# Side-chain choices in a minibinder against a Bacillales FHA domain-containing protein

The starting design was a 63-residue minibinder with two helices joined by a loop. It had no reliably defined position on its target, an FHA domain-containing protein from Bacillales. All structures and binding effects described here were computed, not measured.

Target: MIRKGKYAIHNGSEYSFSPLEHKSIRLISNKHADLSQGFKHLDENIYIKNVSVEEVDLFKINSKAIYKGEVFPASEERRTGKVLLDTTNTELAKKMGFQRTDKYMYSKSVEWDEVEIIEERKPYTLD

Starting binder: NRRPLTEDEREDLLGKIDFLENEIEELIEEIEKTGDGKEKIKKIKFLQDYIEGKKDVIRRAKQ

Folding the sequences together gives this model.
């Protein structure tokens, strides 16, 4: 699957999270084993732990795909399950058969076996 | 003209906004590195206007 979004690393483990007030965040886990790591059961398969932002490393994942030797921003096309490549580079888009969706915007839907997925991590600061 | 968005439609718009905001950030970084940004500034301005239009669609659909 293609991951994108915001995540927190806490004690070597990766979690999704919700921001809280006063420079705090709520870590969210689906793993029962995290009870031994200070998580508390909230409901069904959901476990939570409130921590200070200083206890975590926050990052954003932007996934990209290598397609025929070029790198593009990539996402999963929800309606088809295929890989959607996006670019604002007009020359490259025309060279590689992308369809124009607006001025400066081009997309191409491709199969999973046509790409290699790369996850890019960037530091993220809460606003 | 303005009907409620489905969750899929809303998520698609938000995803497109996120993609374009990342593209603008990269264009700004390129301008800072090269010092020559006349065409990139035009592209940024267009993308910003486009993004605002999409945010407006989302905002109006909440009614």
């Amino acid at each position: 699957m293609i991951r994108k979004g915001k995540y927190a690393i806490h004690n070597g483990s990766e979690y999704s999270f919700s921001p809280l007030e006063h420079k705090s965040i709520r870590l969210i886990s689906n793993k029962h084993a995290d009870l031994s790591q200070g998580f508390k059961h909230l409901d069904e398969n959901i476990y939570i732990k409130n921590v200070s932002v200083e206890e975590v490393d926050l990052f954003k994942i932007n996934s990209k795909a290598i397609y025929k030797g070029e790198v593009f921003p990539a996402s999963e096309e929800r309606r088809t399950g295929k890989v959607l490549l996006d670019t604002t580079n007009t020359e490259l888009a025309k060279k590689m058969g992308f369809q124009r969706t607006d001025k400066y915007m081009y997309s191409k839907s491709v199969e999973w076996d046509e790409v290699e997925i790369i996850e890019e991590r960037k530091p993220y600061t809460l606003d | 003209n303005r009907r409620p968005l489905t969750e899929d439609e809303r998520e698609d718009l938000l995803g497109k906004i996120d993609f374009l905001e990342n593209e603008i950030e990269e264009l700004i970084e390129e301008i800072e590195k090269t010092g020559d940004g006349k065409e990139k500034i035009k592209k940024i301005k267009f993308l910003q206007d486009y993004i605002e239009g999409k945010k407006d669609v989302i905002r109006r659909a909440k009614q």

Each candidate was made from the working design, the best one up to that point, and compared with it. Mutations always refer to the binder.

## Along the two helices

The variant with lysine 43 to isoleucine, in helix 2, was predicted to bind about as well as the start. Trading a charge for a branched hydrocarbon left the placement just as uncertain, and the mutation was not kept.

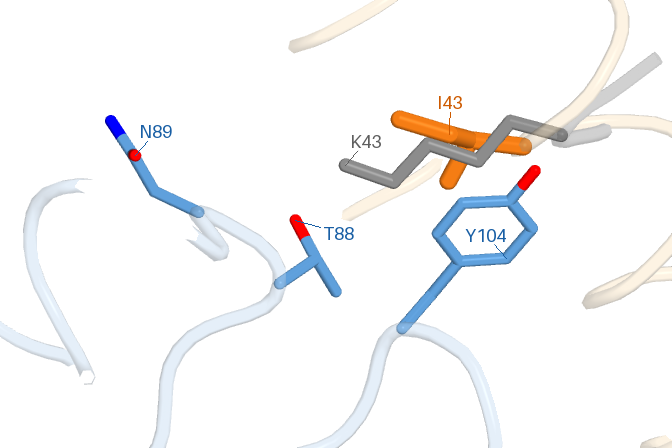
Lysine 43 to isoleucine near the target's Thr88, Asn89 and Tyr104, with the old side chain gray, the new one orange and target residues blue. Each close-up shows one of several predicted models, with close polar atoms joined by dashes; the text follows the consensus of the predictions, so the two can differ.

With leucine 20 to isoleucine, in helix 1, binding probably stayed unchanged. These side chains differ only in branching, and neither gave a dependable pose, so leucine stayed.

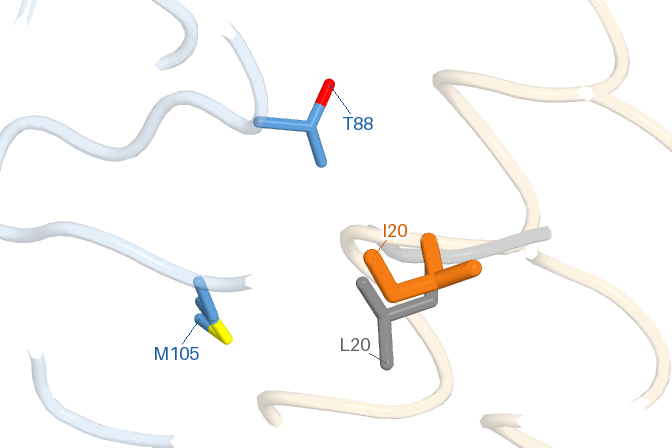
Leucine 20 to isoleucine, with the target's Thr88 and Met105.

Glutamate 11 to tyrosine, also in helix 1, seemed in the model to favor complex formation strongly. The binder now had a defined pose, with Tyr11 against the target's Arg78. An aromatic ring makes a good surface for arginine's flat, charged end, although that contact need not have been the cause of the gain. This candidate became the working design.

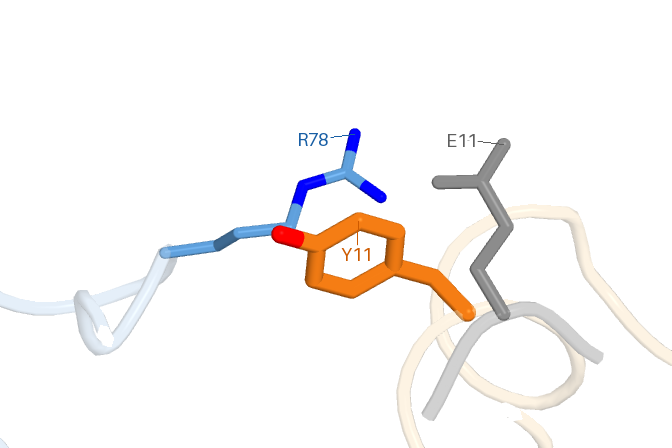
Glutamate 11 to tyrosine beside the target's Arg78.

Predicted binding after lysine 16 to arginine was reduced. The lysine, in helix 1, had only grazed the target's Thr101 and Met105, and arginine made no lasting contact. Since the charge was conserved, the broader tip may have fitted poorly. Lysine was retained.

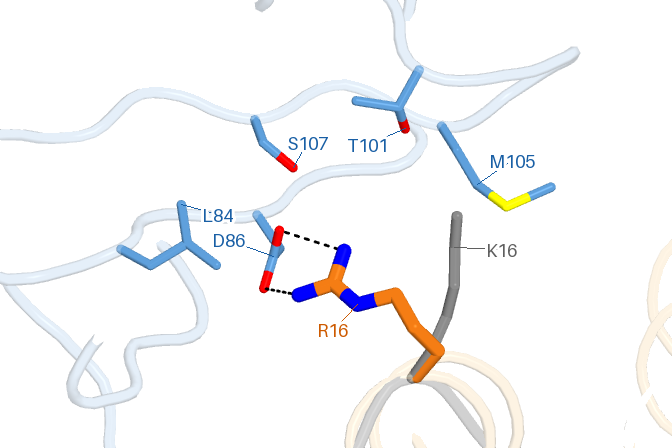
Lysine 16 to arginine, with the target's Leu84, Asp86, Thr101, Met105 and Ser107.

Aspartate 49 to lysine tested a charge reversal in helix 2, and it impaired predicted binding. Neither side chain touched the target consistently, so the contacts did not explain the loss. Aspartate stayed.

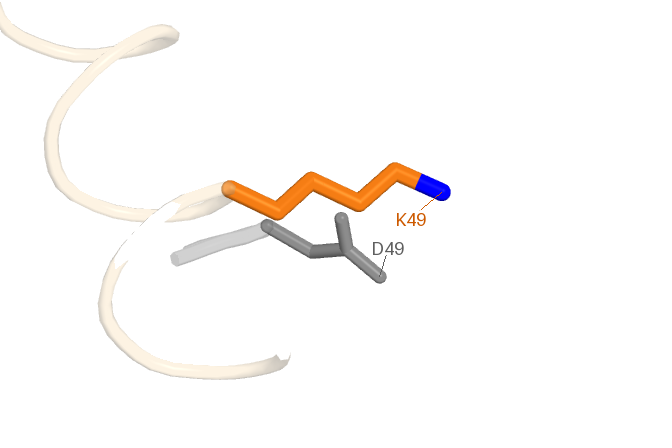
Aspartate 49 to lysine, with no target residue close enough to draw.

## The target's Asp102 loop and its lysine-bearing strands

A candidate combining aspartate 12 to glutamate, tyrosine 50 to leucine and glycine 53 to phenylalanine was expected to bind about as well as the working design. In helix 2, Leu50 kept the tyrosine's packing on the target's Asp102 and Met105 but could not keep its hydrogen bond to Asp102. Positions 12 and 53 stayed clear of the target. New packing elsewhere, including the binder's Leu47 on the target's Tyr104, may have offset the lost bond. The set was not adopted.

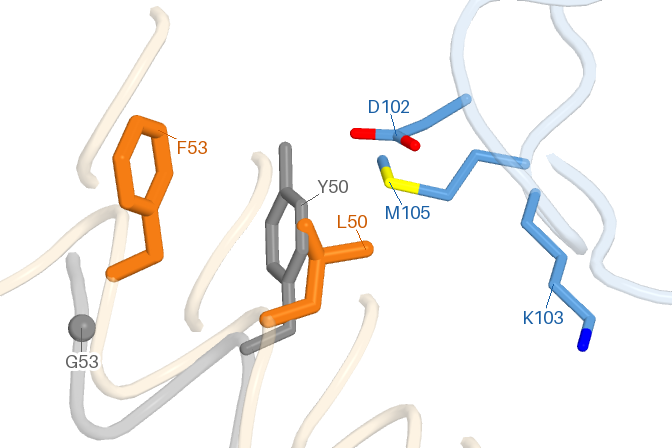
Tyrosine 50 to leucine and glycine 53 to phenylalanine, with the target's Asp102, Lys103 and Met105.

For glutamate 25 to aspartate, in helix 1, modelled binding held steady. The shorter acid lost the salt bridge to the target's Lys60, suggesting that this pairing contributed little. Glutamate remained.

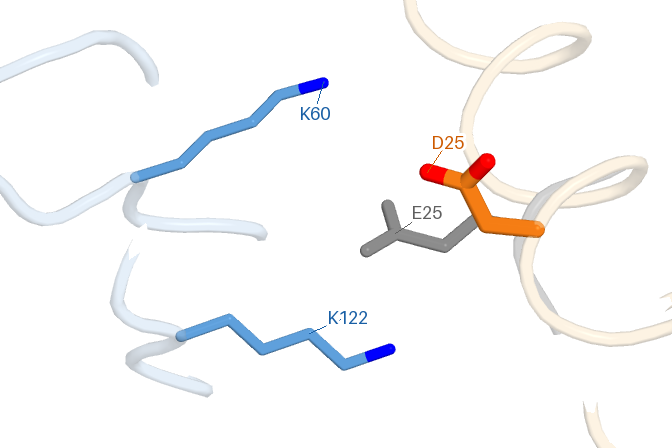
Glutamate 25 to aspartate, with the target's Lys60 and Lys122.

Together, glycine 35 to lysine, tyrosine 50 to leucine and glycine 53 to phenylalanine were predicted to favor the complex by a wide margin. This time Phe53 lay across the target's Asp102, Lys103, Tyr104 and Met105, supplying a broad surface where glycine had no side chain. Leu50 packed on the target's Tyr104. The binder's Lys16 gained a salt bridge to the target's Asp102 and a hydrogen bond to the backbone of Thr101. Meanwhile, the binder's Leu20 lost its packing on the target's Met105, and its Glu23 drew away from the target's Thr88.

Lys35, in the binder's loop, made no steady contact. The same helix 2 pair had brought no gain alongside Glu12, so its effect appeared to depend on context, and no single mutation could take the credit. All three were carried into the new working design.

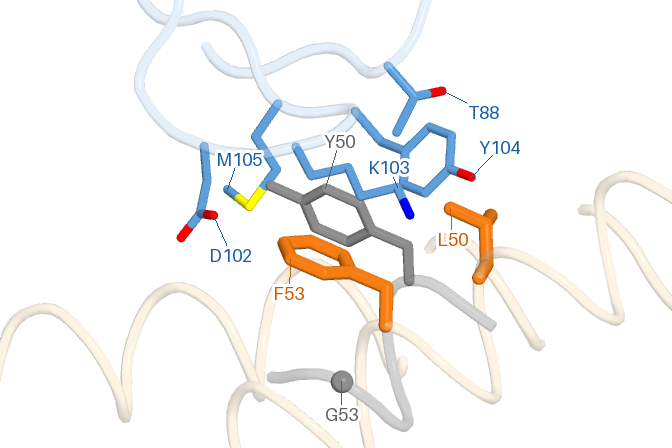
Glycine 53 to phenylalanine and tyrosine 50 to leucine, with the old binder laid onto the new pose beside the target's Thr88 and Asp102 through Met105.

After glutamate 29 to serine, in helix 1, predicted binding was unchanged. Serine gave up a salt bridge to the target's Lys122. Exposed ion pairs compete with water and often add little, which may have applied here. The mutation was not kept.

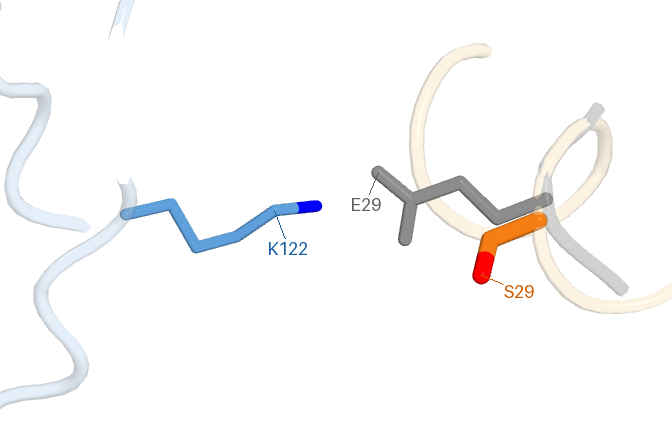
Glutamate 29 to serine near the target's Lys122.

## The middle of helix 1 and the facing side of helix 2

Phenylalanine 19 to asparagine put a polar group into helix 1, and it weakened modelled binding. The ring had covered the target's Pro73, Asp86, Thr87, Thr88 and Met105. Asparagine formed hydrogen bonds to the target's Lys4, Ser75, Asp86 and Ala74 backbone, but no longer reached Thr87, Thr88 or Met105. The binder's Lys16 also lost its bond to the target's Thr101. The new polar contacts apparently could not replace broad nonpolar packing, and phenylalanine stayed.

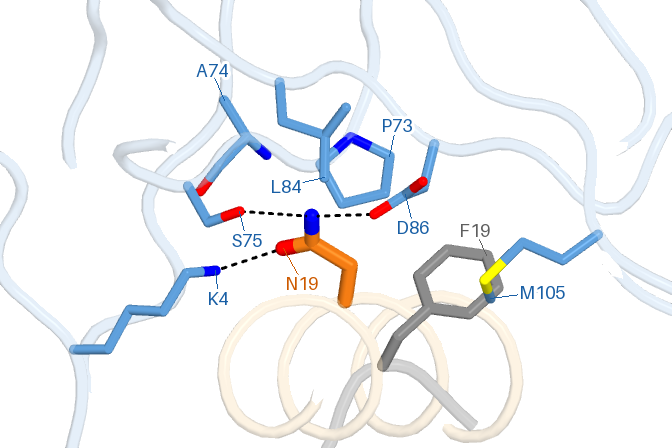
Phenylalanine 19 to asparagine among the target's Lys4, Pro73, Ala74, Ser75, Leu84, Asp86 and Met105.

The variant with phenylalanine 46 to glutamate, leucine 50 to histidine and phenylalanine 53 to glycine was predicted to bind far less tightly than the working design. Glu46 still met the target's Tyr104 but lost Thr88, while Gly53 touched nothing steadily. His50 hydrogen-bonded to the target's Asp102, which lost its salt bridges to the binder's Lys16 and Arg60. Stripping the hydrophobic face of helix 2 was the likely cause, and the set was dropped.

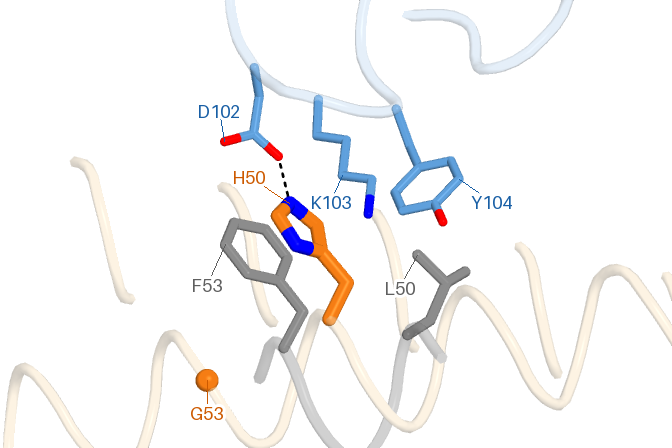
Leucine 50 to histidine and phenylalanine 53 to glycine, with the old binder laid onto the new pose by the target's Asp102, Lys103 and Tyr104.

With leucine 50 to valine, phenylalanine 53 to valine and arginine 60 to lysine, all in helix 2, predicted binding deteriorated sharply. Val50 only brushed the target, Val53 did not reach it, and the binder's new Lys60 failed to keep the salt bridge to the target's Asp102. The binder's Lys16 switched from that aspartate to the target's Asp86. Hydrophobicity and charge were conserved, so reach and shape probably mattered. None of these mutations was kept.

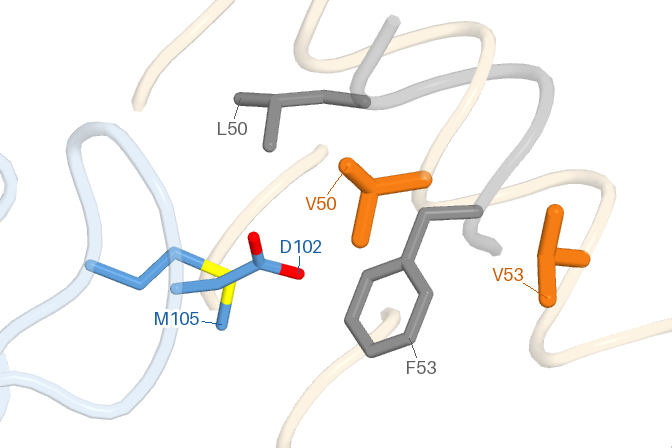
Phenylalanine 53 to valine and leucine 50 to valine, with the old binder laid onto the new pose near the target's Asp102 and Met105.

Lysine 16 to arginine, glutamine 48 to lysine and phenylalanine 53 to glycine together seemed in the model to disfavor the complex heavily. Arg16 paired with the target's Asp86 instead of Asp102 and lost the Thr101 backbone bond. The packing at position 53 vanished, and position 48 made no contact either way. Arginine 16 had already fared worse alone, but its share here could not be separated. The candidate was set aside.

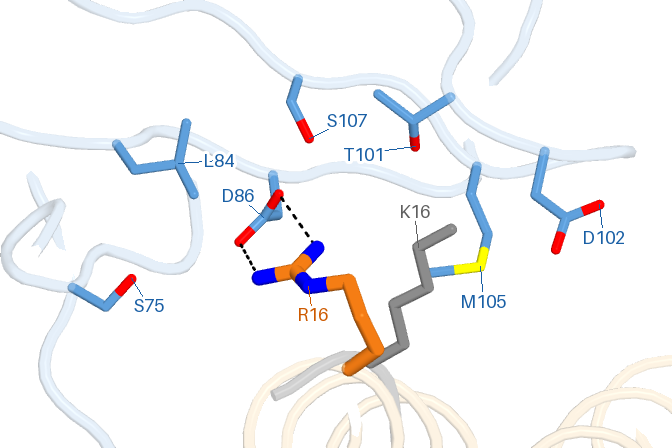
Lysine 16 to arginine, with the target's Ser75, Leu84, Asp86, Thr101, Asp102, Met105 and Ser107.

## Around the target's Arg78, Lys4 and Met105

Computed binding after tyrosine 11 to serine was essentially unchanged. Serine replaced packing on the target's Arg78 with a hydrogen bond to it. The ring was therefore dispensable at this stage, and the earlier gain may have owed something to removing glutamate. Tyrosine stayed.

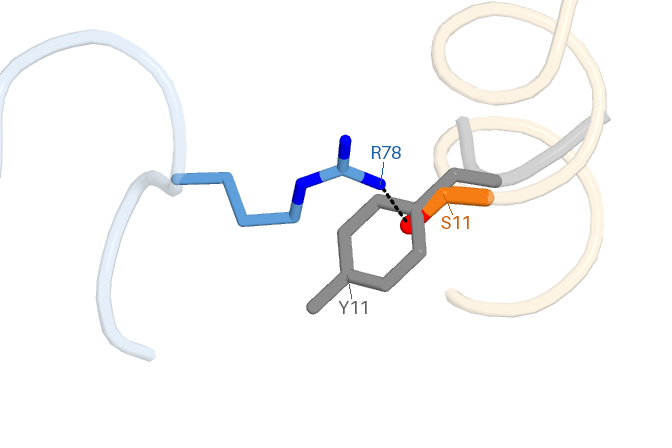
Tyrosine 11 to serine beside the target's Arg78.

Lysine 16 to serine, aspartate 18 to glutamate and arginine 60 to aspartate altered charged side chains on both helices, and they greatly impaired predicted binding. Ser16 and Asp60 could not supply the positive charges that had paired with the target's Asp102. Glu18 kept its charge but lost the salt bridge to the target's Lys4. Any of these losses could have contributed, and the set was rejected.

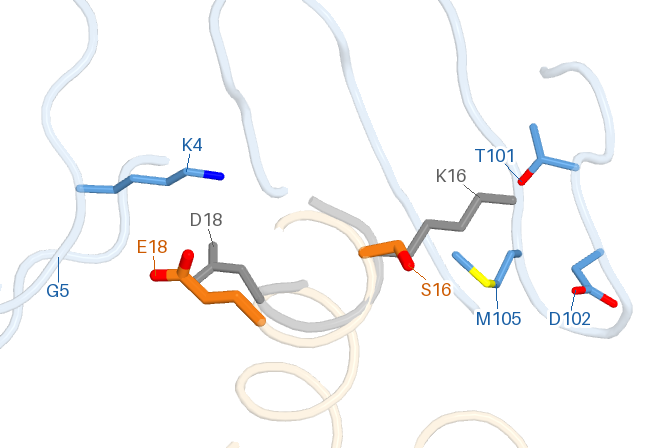
Lysine 16 to serine and aspartate 18 to glutamate, with the target's Lys4, Gly5, Thr101, Asp102 and Met105.

The candidate with tyrosine 11 to phenylalanine, glutamate 23 to leucine and phenylalanine 53 to tryptophan was expected to bind less tightly than the working design. Phe11 still rested on the target's Arg78, and position 23 remained marginal. Trp53 hydrogen-bonded to the target's Asp102 but lost Lys103, while the binder's Phe46 and Leu50 came off the target's Thr88 and Tyr104, respectively. The larger ring may have displaced its neighbors, though it was not tested alone. The working design stood.

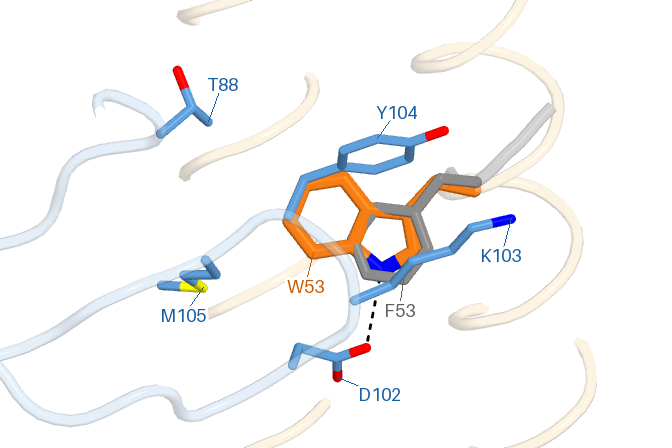
Phenylalanine 53 to tryptophan, with the target's Thr88 and Asp102 through Met105.

For aspartate 18 to glutamine, in helix 1, modelled binding fell steeply. The neutral amide touched the target's Lys4 but could not form a salt bridge. The pose shifted, and the binder's Lys16 left the target's Thr101 and Asp102 for Asp86 and Ser107. Since glutamate had also missed the bridge, both aspartate's charge and its short length probably helped position the helix. Aspartate was retained.

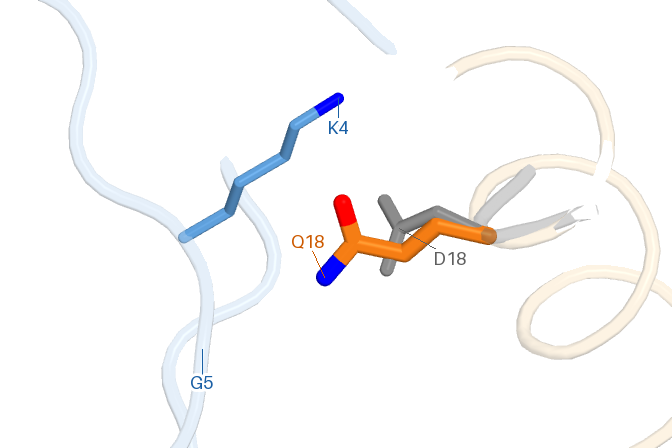
Aspartate 18 to glutamine beside the target's Lys4 and Gly5.

Leucine 20 to phenylalanine was predicted to leave complex formation unaffected. Where leucine had skimmed the target's Met105, the ring packed on both Met105 and Tyr104. However, the binder's Phe53 lost its own contact with Met105, so the rings may simply have traded surface. Leucine stayed.

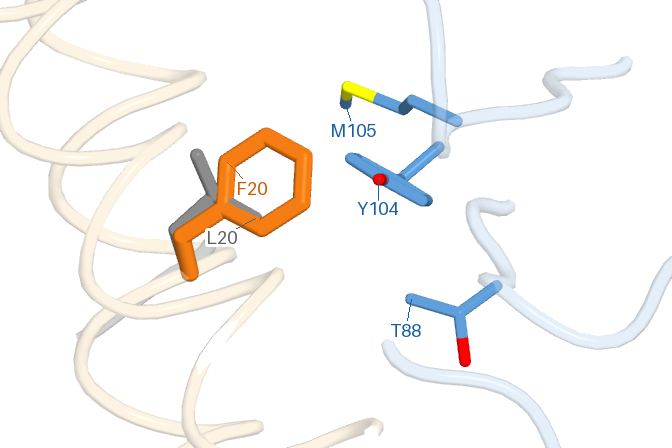
Leucine 20 to phenylalanine, with the target's Thr88, Tyr104 and Met105.

## The whole interface

The best design carried glutamate 11 to tyrosine, glycine 35 to lysine, tyrosine 50 to leucine and glycine 53 to phenylalanine. It had a confidently modelled interface and was predicted to bind far better than the start.

Final binder: NRRPLTEDERYDLLGKIDFLENEIEELIEEIEKTKDGKEKIKKIKFLQDLIEFKKDVIRRAKQ

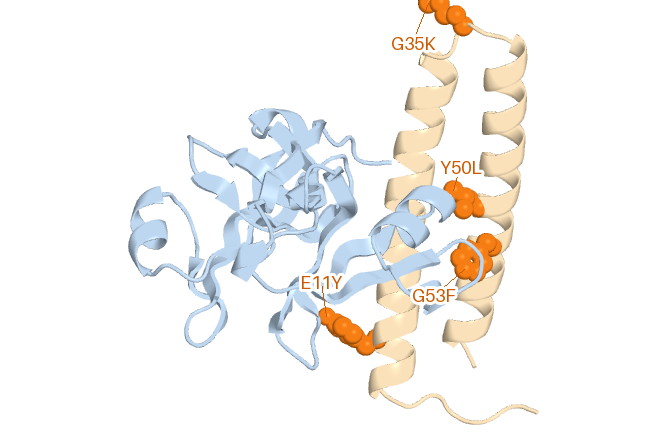
The final complex, with the target pale blue, the binder pale orange and side chains that differ from the start as orange spheres.

The predictions favored large nonpolar side chains held in place by specific charges. On helix 1, binder position 19 preferred phenylalanine over the target's Pro73, Thr88 and Met105. On helix 2, Phe46, Leu50 and Phe53 gathered around the target's Tyr104, although they were only tested in combinations. The favored charges were Asp18 facing the target's Lys4, and Lys16 and Arg60 facing its Asp102, with less direct evidence for Arg60.

Binder position 11 accepted tyrosine or serine beside the target's Arg78, and position 20 accepted leucine or phenylalanine. The salt bridges from the binder's Glu25 and Glu29 were each dispensable. The predictions argued against arginine at 16, glutamine at 18, asparagine at 19 and lysine at 49, and against combinations that shrank the hydrophobic face of helix 2 or made it polar. Extra hydrogen bonds did not rescue candidates that lost this packing.